# Editing an antibody Fv against Bdellovibrio putative ferrous iron transport protein A

The target was putative ferrous iron transport protein A from Bdellovibrio.

Target sequence (residues cited without a prefix): MNLHDMTIKSGQSVEITGFAGEDVLRERLHEMGLRVGSIITILGKAPFGGPLLIRFNTSFLALRKEEASCALVMLK

Starting Fv (heavy chain H: and light chain L:, each numbered sequentially): VH: EVQLVQSGAEVKKPGSSVKVSCKASGGSFDAYTSSWVRQAPGQGLEWMGGIFTSFGLENYAQKFQGRVTITADESTSTAYMELSSLRSEDTAVYYCARIPINAGRPGDGFHSWGQGTLVTVSS VL: NFMLTQPHSVSESPGKTVTISCTRSSGKMNENAVYWYQQRPGSAPTTVIYRNSFRPSGVPDRFSGSIDSSSNSASLTISGLKTEDEADYYCQSIDLDTLTWVFGGGTKLTVL

Here is the predicted structure of the unmutated complex.
Amino acid sequence: MNLHDMTIKSGQSVEITGFAGEDVLRERLHEMGLRVGSIITILGKAPFGGPLLIRFNTSFLALRKEEASCALVMLK
Amino acid sequence: EVQLVQSGAEVKKPGSSVKVSCKASGGSFDAYTSSWVRQAPGQGLEWMGGIFTSFGLENYAQKFQGRVTITADESTSTAYMELSSLRSEDTAVYYCARIPINAGRPGDGFHSWGQGTLVTVSS
Amino acid sequence: NFMLTQPHSVSESPGKTVTISCTRSSGKMNENAVYWYQQRPGSAPTTVIYRNSFRPSGVPDRFSGSIDSSSNSASLTISGLKTEDEADYYCQSIDLDTLTWVFGGGTKLTVL
């Protein structure tokens, strides 16, 4: 299950279990500090295929649809 | 690089409202926020509130709750801050800024400030 | 809600190093991102440090940020001081659970 397709209520946390998809997009996620084992909290999602707002470590990030699709996750 | 251009200075009477605009130009907007900060004469910076417009999230400092409304129009790339029930202590320079999001990405990413808008509240 | 406390002023000579502290009253500084802004007189603030220690493009590497968890504080360090560094400096942090932002009271840096 990837982070884009998962139906998650605002405030839920997930753990990254892996990465898939294009190398460029995976590298972008890595540059943002995301790793296998990272715990992220969903803050909200923009409509119409828009980005996902997450809390991660000491900050928040917006992940585009294509970026979020590269993160494989499970509920915590 | 995104540039933020704010509306011009305003003089207001106590009890009235003011609406300041902040137009973004010179770049692509990603998923996005506007944040509003004011600075009274000789004083420091004070966060008023922000909105993650595309996410439907609005957050205001407790001091301004009930008096401030922050909105955005994505079709014109413009954010707005409206402050009601104005008092003389609301005389300040009001800044818009982008809340840091996707900070740390190579090449960009990051917090921009408008030039400021002086709002003077006098009787 | 929390407060960020900065010294009111600091001064140092050109070429030297200055450190501006920012102490958080409640909640953990190392669990919430810290930002630093420079404001010259009559100008809008500009960001010099984001997310504790990163510099925006165009900010010299003589500006650095750090966190000290034991004192619950952040620091902005400016080495090789130049007269153009004379400005007000503000720290800012967030409560990530509520997305509530707070500025420090500001520090006037004088370069003599």

Nothing was measured experimentally; all structures and effects on binding were computed.

## Trial 1

A first look at N to W at position H:102, together with A to E at position H:103, suggested little change in predicted binding. In CDR-H3, H:N102 had only grazed F60, L61 and A62, whereas the larger tryptophan packed against M32 and L61. H:E103 formed a salt bridge with R64, where alanine had made no steady contact. These additions did not explain the neutral result, and the starting design remained the incumbent.

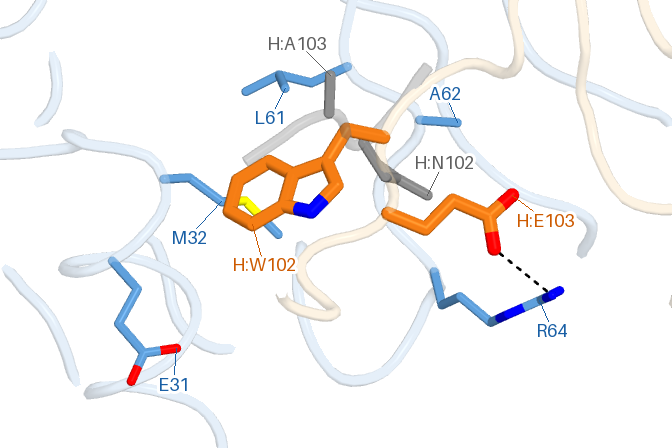
N to W at position H:102 and A to E at position H:103, with old side chains in gray, new ones in orange, and target E31, M32, L61, A62 and R64 in blue. In every panel, a dashed line is a polar contact in that particular model; some don't hold up in repeat predictions, and the text doesn't count them.

## Trial 2

Following S to T at position H:54 and I to V at position L:94, the complex was predicted to be less stable. H:S54 in CDR-H2 had lightly touched A46 and P47, and L:I94 in CDR-L3 had rested against F60. The variant could not be placed reliably on the target. The shorter valine may have covered F60 less well, but the two edits were not separated. Both were discarded.

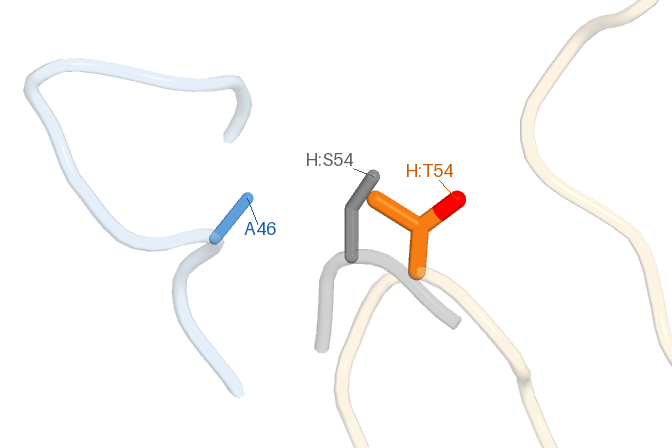
S to T at position H:54, shown with target A46.

## Trial 3

Carrying F to W at position H:55 and N to D at position L:30, the Fv was predicted to bind better than the incumbent. H:F55 in CDR-H2 had lain across G44, K45, A46, P51, L52 and L53. Tryptophan kept most of this footprint, exchanged L52 for A62 and added hydrogen bonding to the backbone of G44 and P51. Its indole offers both a broad face and an NH donor, which plausibly suited these strands. Position L:30 only brushed T58 before and after, so tryptophan was the likelier contributor, although it was not tested alone. Both edits were carried forward.

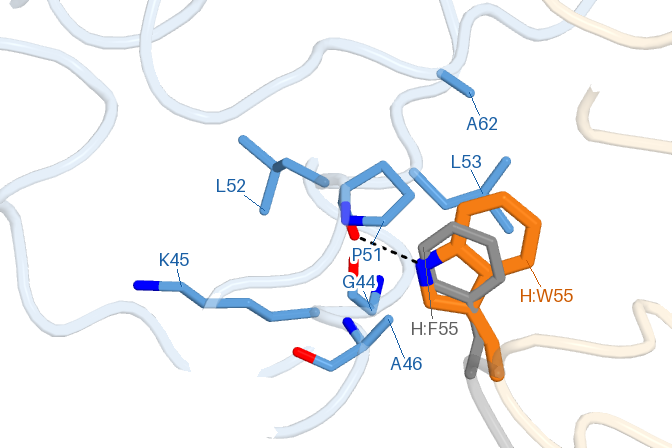
F to W at position H:55, shown with target G44, K45, A46, P51, L52, L53 and A62.

## Trial 4

Taken alone, L to T at position L:96 was expected to bind less tightly than the incumbent. The CDR-L3 leucine had packed against R55, T58 and F60, and the threonine variant gave no dependable binding geometry. A shorter, more polar side chain probably could not span that patch. Leucine was retained.

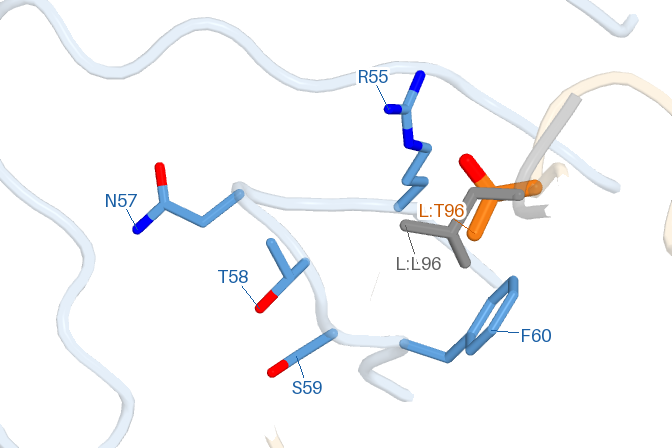
L to T at position L:96, shown with target R55, N57, T58, S59 and F60.

## Trial 5

When A to L at position L:33 was tried, modelled binding dropped. L:A33 in CDR-L1 had sat against T58 and shared a backbone-to-backbone hydrogen bond with it. Leucine kept the packing but lost that bond, and the salt bridge from L:D97 to R55 also disappeared. The extra bulk may have held the two backbones apart. A new hydrogen bond from H:N102 to the A62 backbone did not compensate, and the edit was rejected.

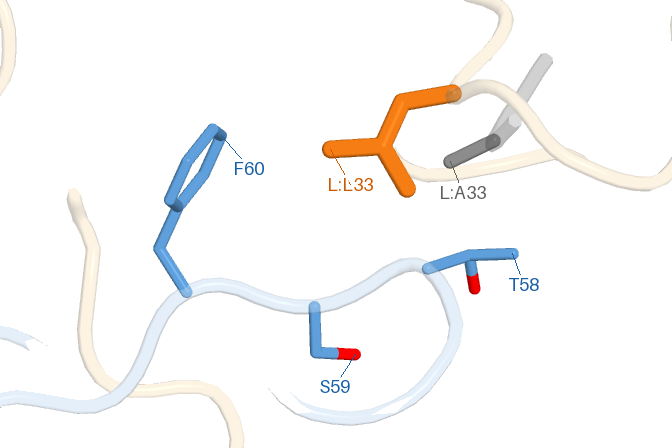
A to L at position L:33, shown with target T58, S59 and F60.

## Trial 6

A check of W to D at position H:55 indicated a large loss of predicted binding. Tryptophan had covered the surface around G44, P51 and L53 while hydrogen bonding to the target backbone. With aspartate, no convincing arrangement of the complex emerged. A small charged group cannot supply aromatic packing and is costly to bury, which probably accounted for the loss. The incumbent was unchanged.

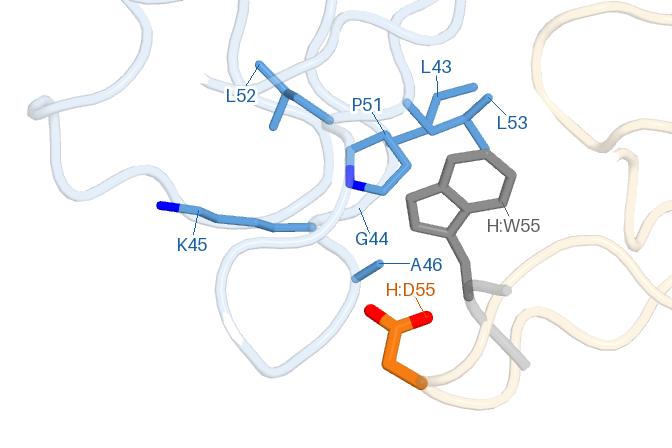
W to D at position H:55, with the variant superimposed on the earlier design's pose beside target L43 to A46 and P51 to L53.

## Trial 7

After L to F at position H:57, the computed complex was less stable. H:L57 in CDR-H2 had made only marginal contact with L43 and L53, and the variant's position on the target was uncertain. The rigid ring may not have fitted, but the contacts did not establish a cause. The edit was not kept.

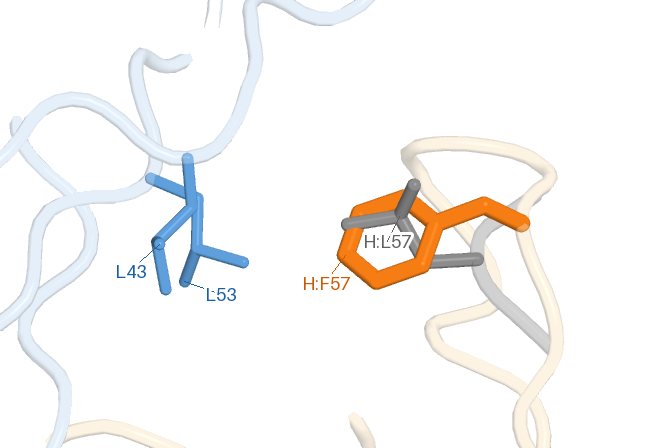
L to F at position H:57, shown with target L43 and L53.

## Trial 8

With F to M at position H:52 and L to I at position L:96, the Fv was predicted to bind worse than the incumbent. H:F52 had engaged both L53 and F60, whereas methionine reached only F60. Isoleucine at L:96 kept T58 and F60 but traded R55 for S59. Elsewhere, H:N102 gained a hydrogen bond to the A62 backbone and H:R105 met M32, while H:I101 lost its packing against A62. Reduced coverage of L53 or R55 could have contributed, so neither edit could be singled out. Both were dropped.

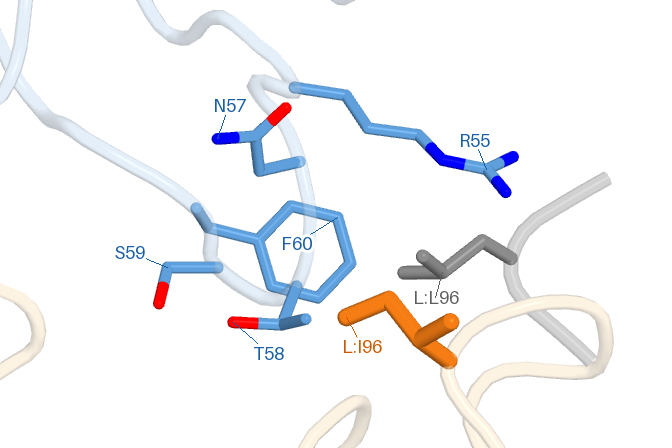
L to I at position L:96, shown with target R55, N57, T58, S59 and F60.

## Trial 9

On its own, L to G at position L:96 was expected to give looser binding than the incumbent. Leucine's packing against R55, T58 and F60 shrank to a glancing contact with R55, and L:D97 lost its salt bridge to that arginine. R55 instead formed hydrogen bonds with the L:E31 backbone and with L:N32. These polar contacts apparently could not replace what was lost, and leucine stayed.

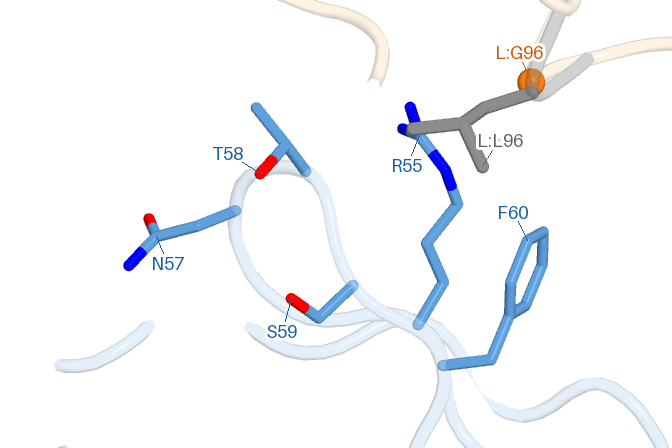
L to G at position L:96, shown with target R55, N57, T58, S59 and F60.

## Trial 10

When A to T at position H:103 was tried, modelled binding rose. Alanine had lacked a steady partner, while threonine lightly touched R28, M32, A62 and E67. The adjacent H:N102 gained a backbone-to-backbone hydrogen bond with A62. A small polar residue may have suited these partly charged surroundings and helped CDR-H3 settle against the target strand. This variant became the incumbent.

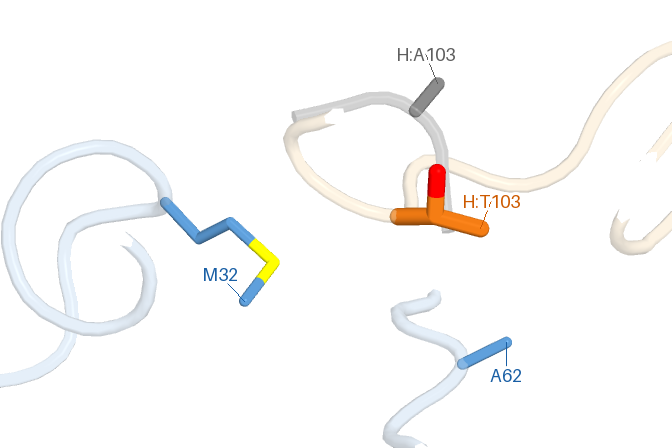
A to T at position H:103, with the old binder superimposed on the new pose beside target M32 and A62.

## Trial 11

Assessed together, N to L at position H:102 and E to D at position L:31 hurt predicted binding. H:L102 preserved asparagine's L61 packing and backbone bond to A62, and added a backbone bond to F60. L:E31 had skimmed N57 and T58, and aspartate skimmed only T58. Although L:R51 gained a hydrogen bond to S59, the light chain lost the L:A33 backbone bond to T58, the L:L96 packing against T58 and the L:D97 salt bridge to R55. Those losses probably outweighed the gains, but could not be assigned to either edit. Neither was adopted.

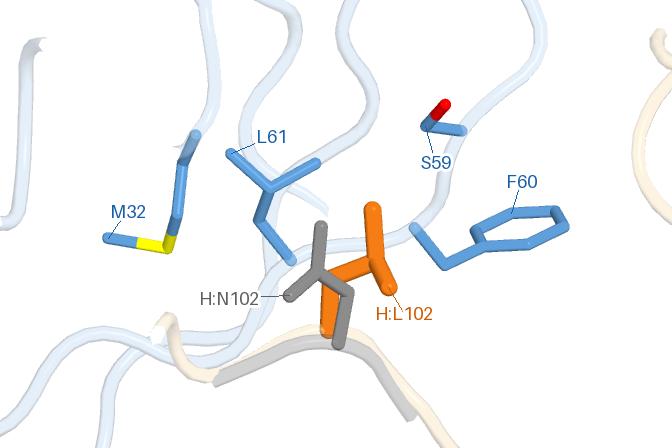
N to L at position H:102, shown with target M32, S59, F60 and L61.

## Trial 12

Following A to Y at position L:33, the complex was predicted to be far less stable. Alanine had lain close enough to T58 for their backbones to hydrogen bond, whereas the tyrosine variant had no well-defined placement. Together with the milder loss for leucine, this suggested a tight limit on side-chain size. Alanine was retained.

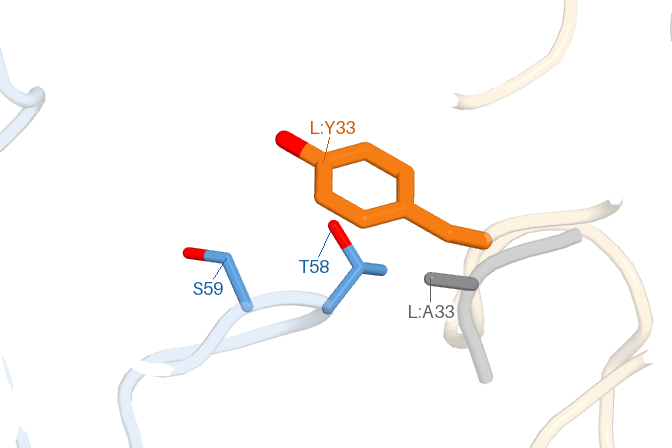
A to Y at position L:33, shown with target T58 and S59.

## Trial 13

Carrying T to V at position H:103, the Fv was predicted to bind far worse than the incumbent. In place of threonine's light contacts, valine packed against P51, A62 and R64 and made a backbone hydrogen bond to R64. H:G104 paired with the A62 backbone, and H:P106 met E31. However, H:I101 and H:N102 both lost their packing against L61, and L:A33 lost its backbone bond to T58. Valine resembles threonine in shape, so replacing the hydroxyl with a methyl may have drawn the loop into an arrangement that cost more useful contacts. Threonine was kept.

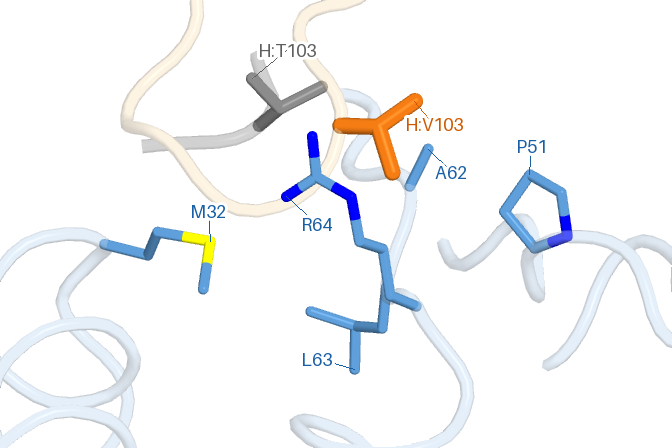
T to V at position H:103, shown with target M32, P51, A62, L63 and R64.

## Trial 14

As a single edit, F to I at position H:52 was expected to make binding much weaker than the incumbent's. Isoleucine still contacted L53 and F60, but H:L57 lost the packing it had by then acquired against L43, and L:I94 no longer packed against F60. The flat ring may have supported this hydrophobic cluster in a way that a branched side chain could not, consistent with the earlier methionine variant. The edit was rejected.

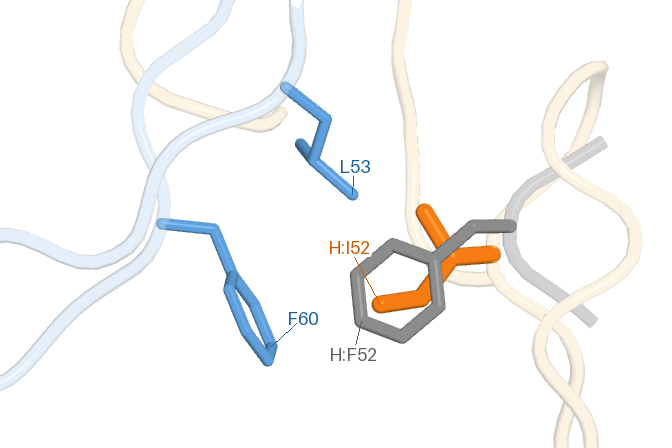
F to I at position H:52, shown with target L53 and F60.

## Trial 15

When L to I at position L:99 was tried, computed binding improved. Both isomers packed against F60 from CDR-L3, and the nearby L:L96 gained contact with S59. The different branching may have adjusted the loop's fit, although the contacts explained little of the gain. The edit was carried forward.

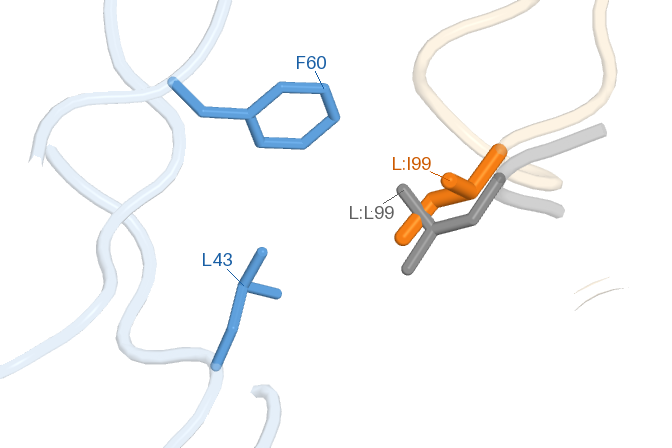
L to I at position L:99, shown with target L43 and F60.

## Final design

The best design came from trial 15. It combined F to W at position H:55, A to T at position H:103, N to D at position L:30 and L to I at position L:99. It was predicted to bind far better than the starting Fv, and its interface was modelled with confidence.

Final sequence: VH: EVQLVQSGAEVKKPGSSVKVSCKASGGSFDAYTSSWVRQAPGQGLEWMGGIFTSWGLENYAQKFQGRVTITADESTSTAYMELSSLRSEDTAVYYCARIPINTGRPGDGFHSWGQGTLVTVSS VL: NFMLTQPHSVSESPGKTVTISCTRSSGKMDENAVYWYQQRPGSAPTTVIYRNSFRPSGVPDRFSGSIDSSSNSASLTISGLKTEDEADYYCQSIDLDTITWVFGGGTKLTVL

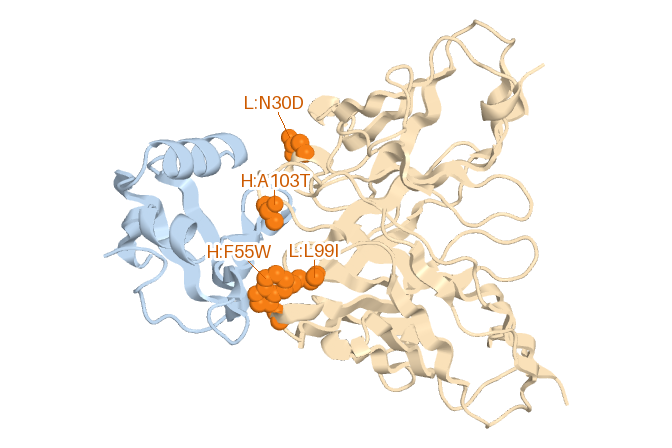
The whole final complex, with the target in pale blue, the binder in pale orange and side chains that differ from the start as orange spheres.

## What the predictions favored

The predictions favored a hydrophobic cluster around target L53 and F60, built from phenylalanine at H:52 and aliphatic side chains at H:I101, L:I94, L:L96 and L:I99. Beside it, H:55 was best served by a large aromatic residue able to hydrogen bond to the backbone at G44 and P51.

Backbone pairing appeared to matter on both sides of this cluster. A small residue at L:33 allowed it with T58, and a small polar threonine at H:103 accompanied it between H:N102 and A62. Salt bridges from L:D97 to R55, H:D30 to R64 and H:R105 to E67 completed the final interface, although none of these positions was edited and H:R105 also lay near the like charges of R28 and R64.

The predictions disfavored bulk at L:33, aspartate at H:55, loss of the ring at H:52, shorter side chains at L:96, phenylalanine at H:57 and valine at H:103. New contacts did not improve predicted binding when they came at the expense of the light chain's hold on R55 and T58.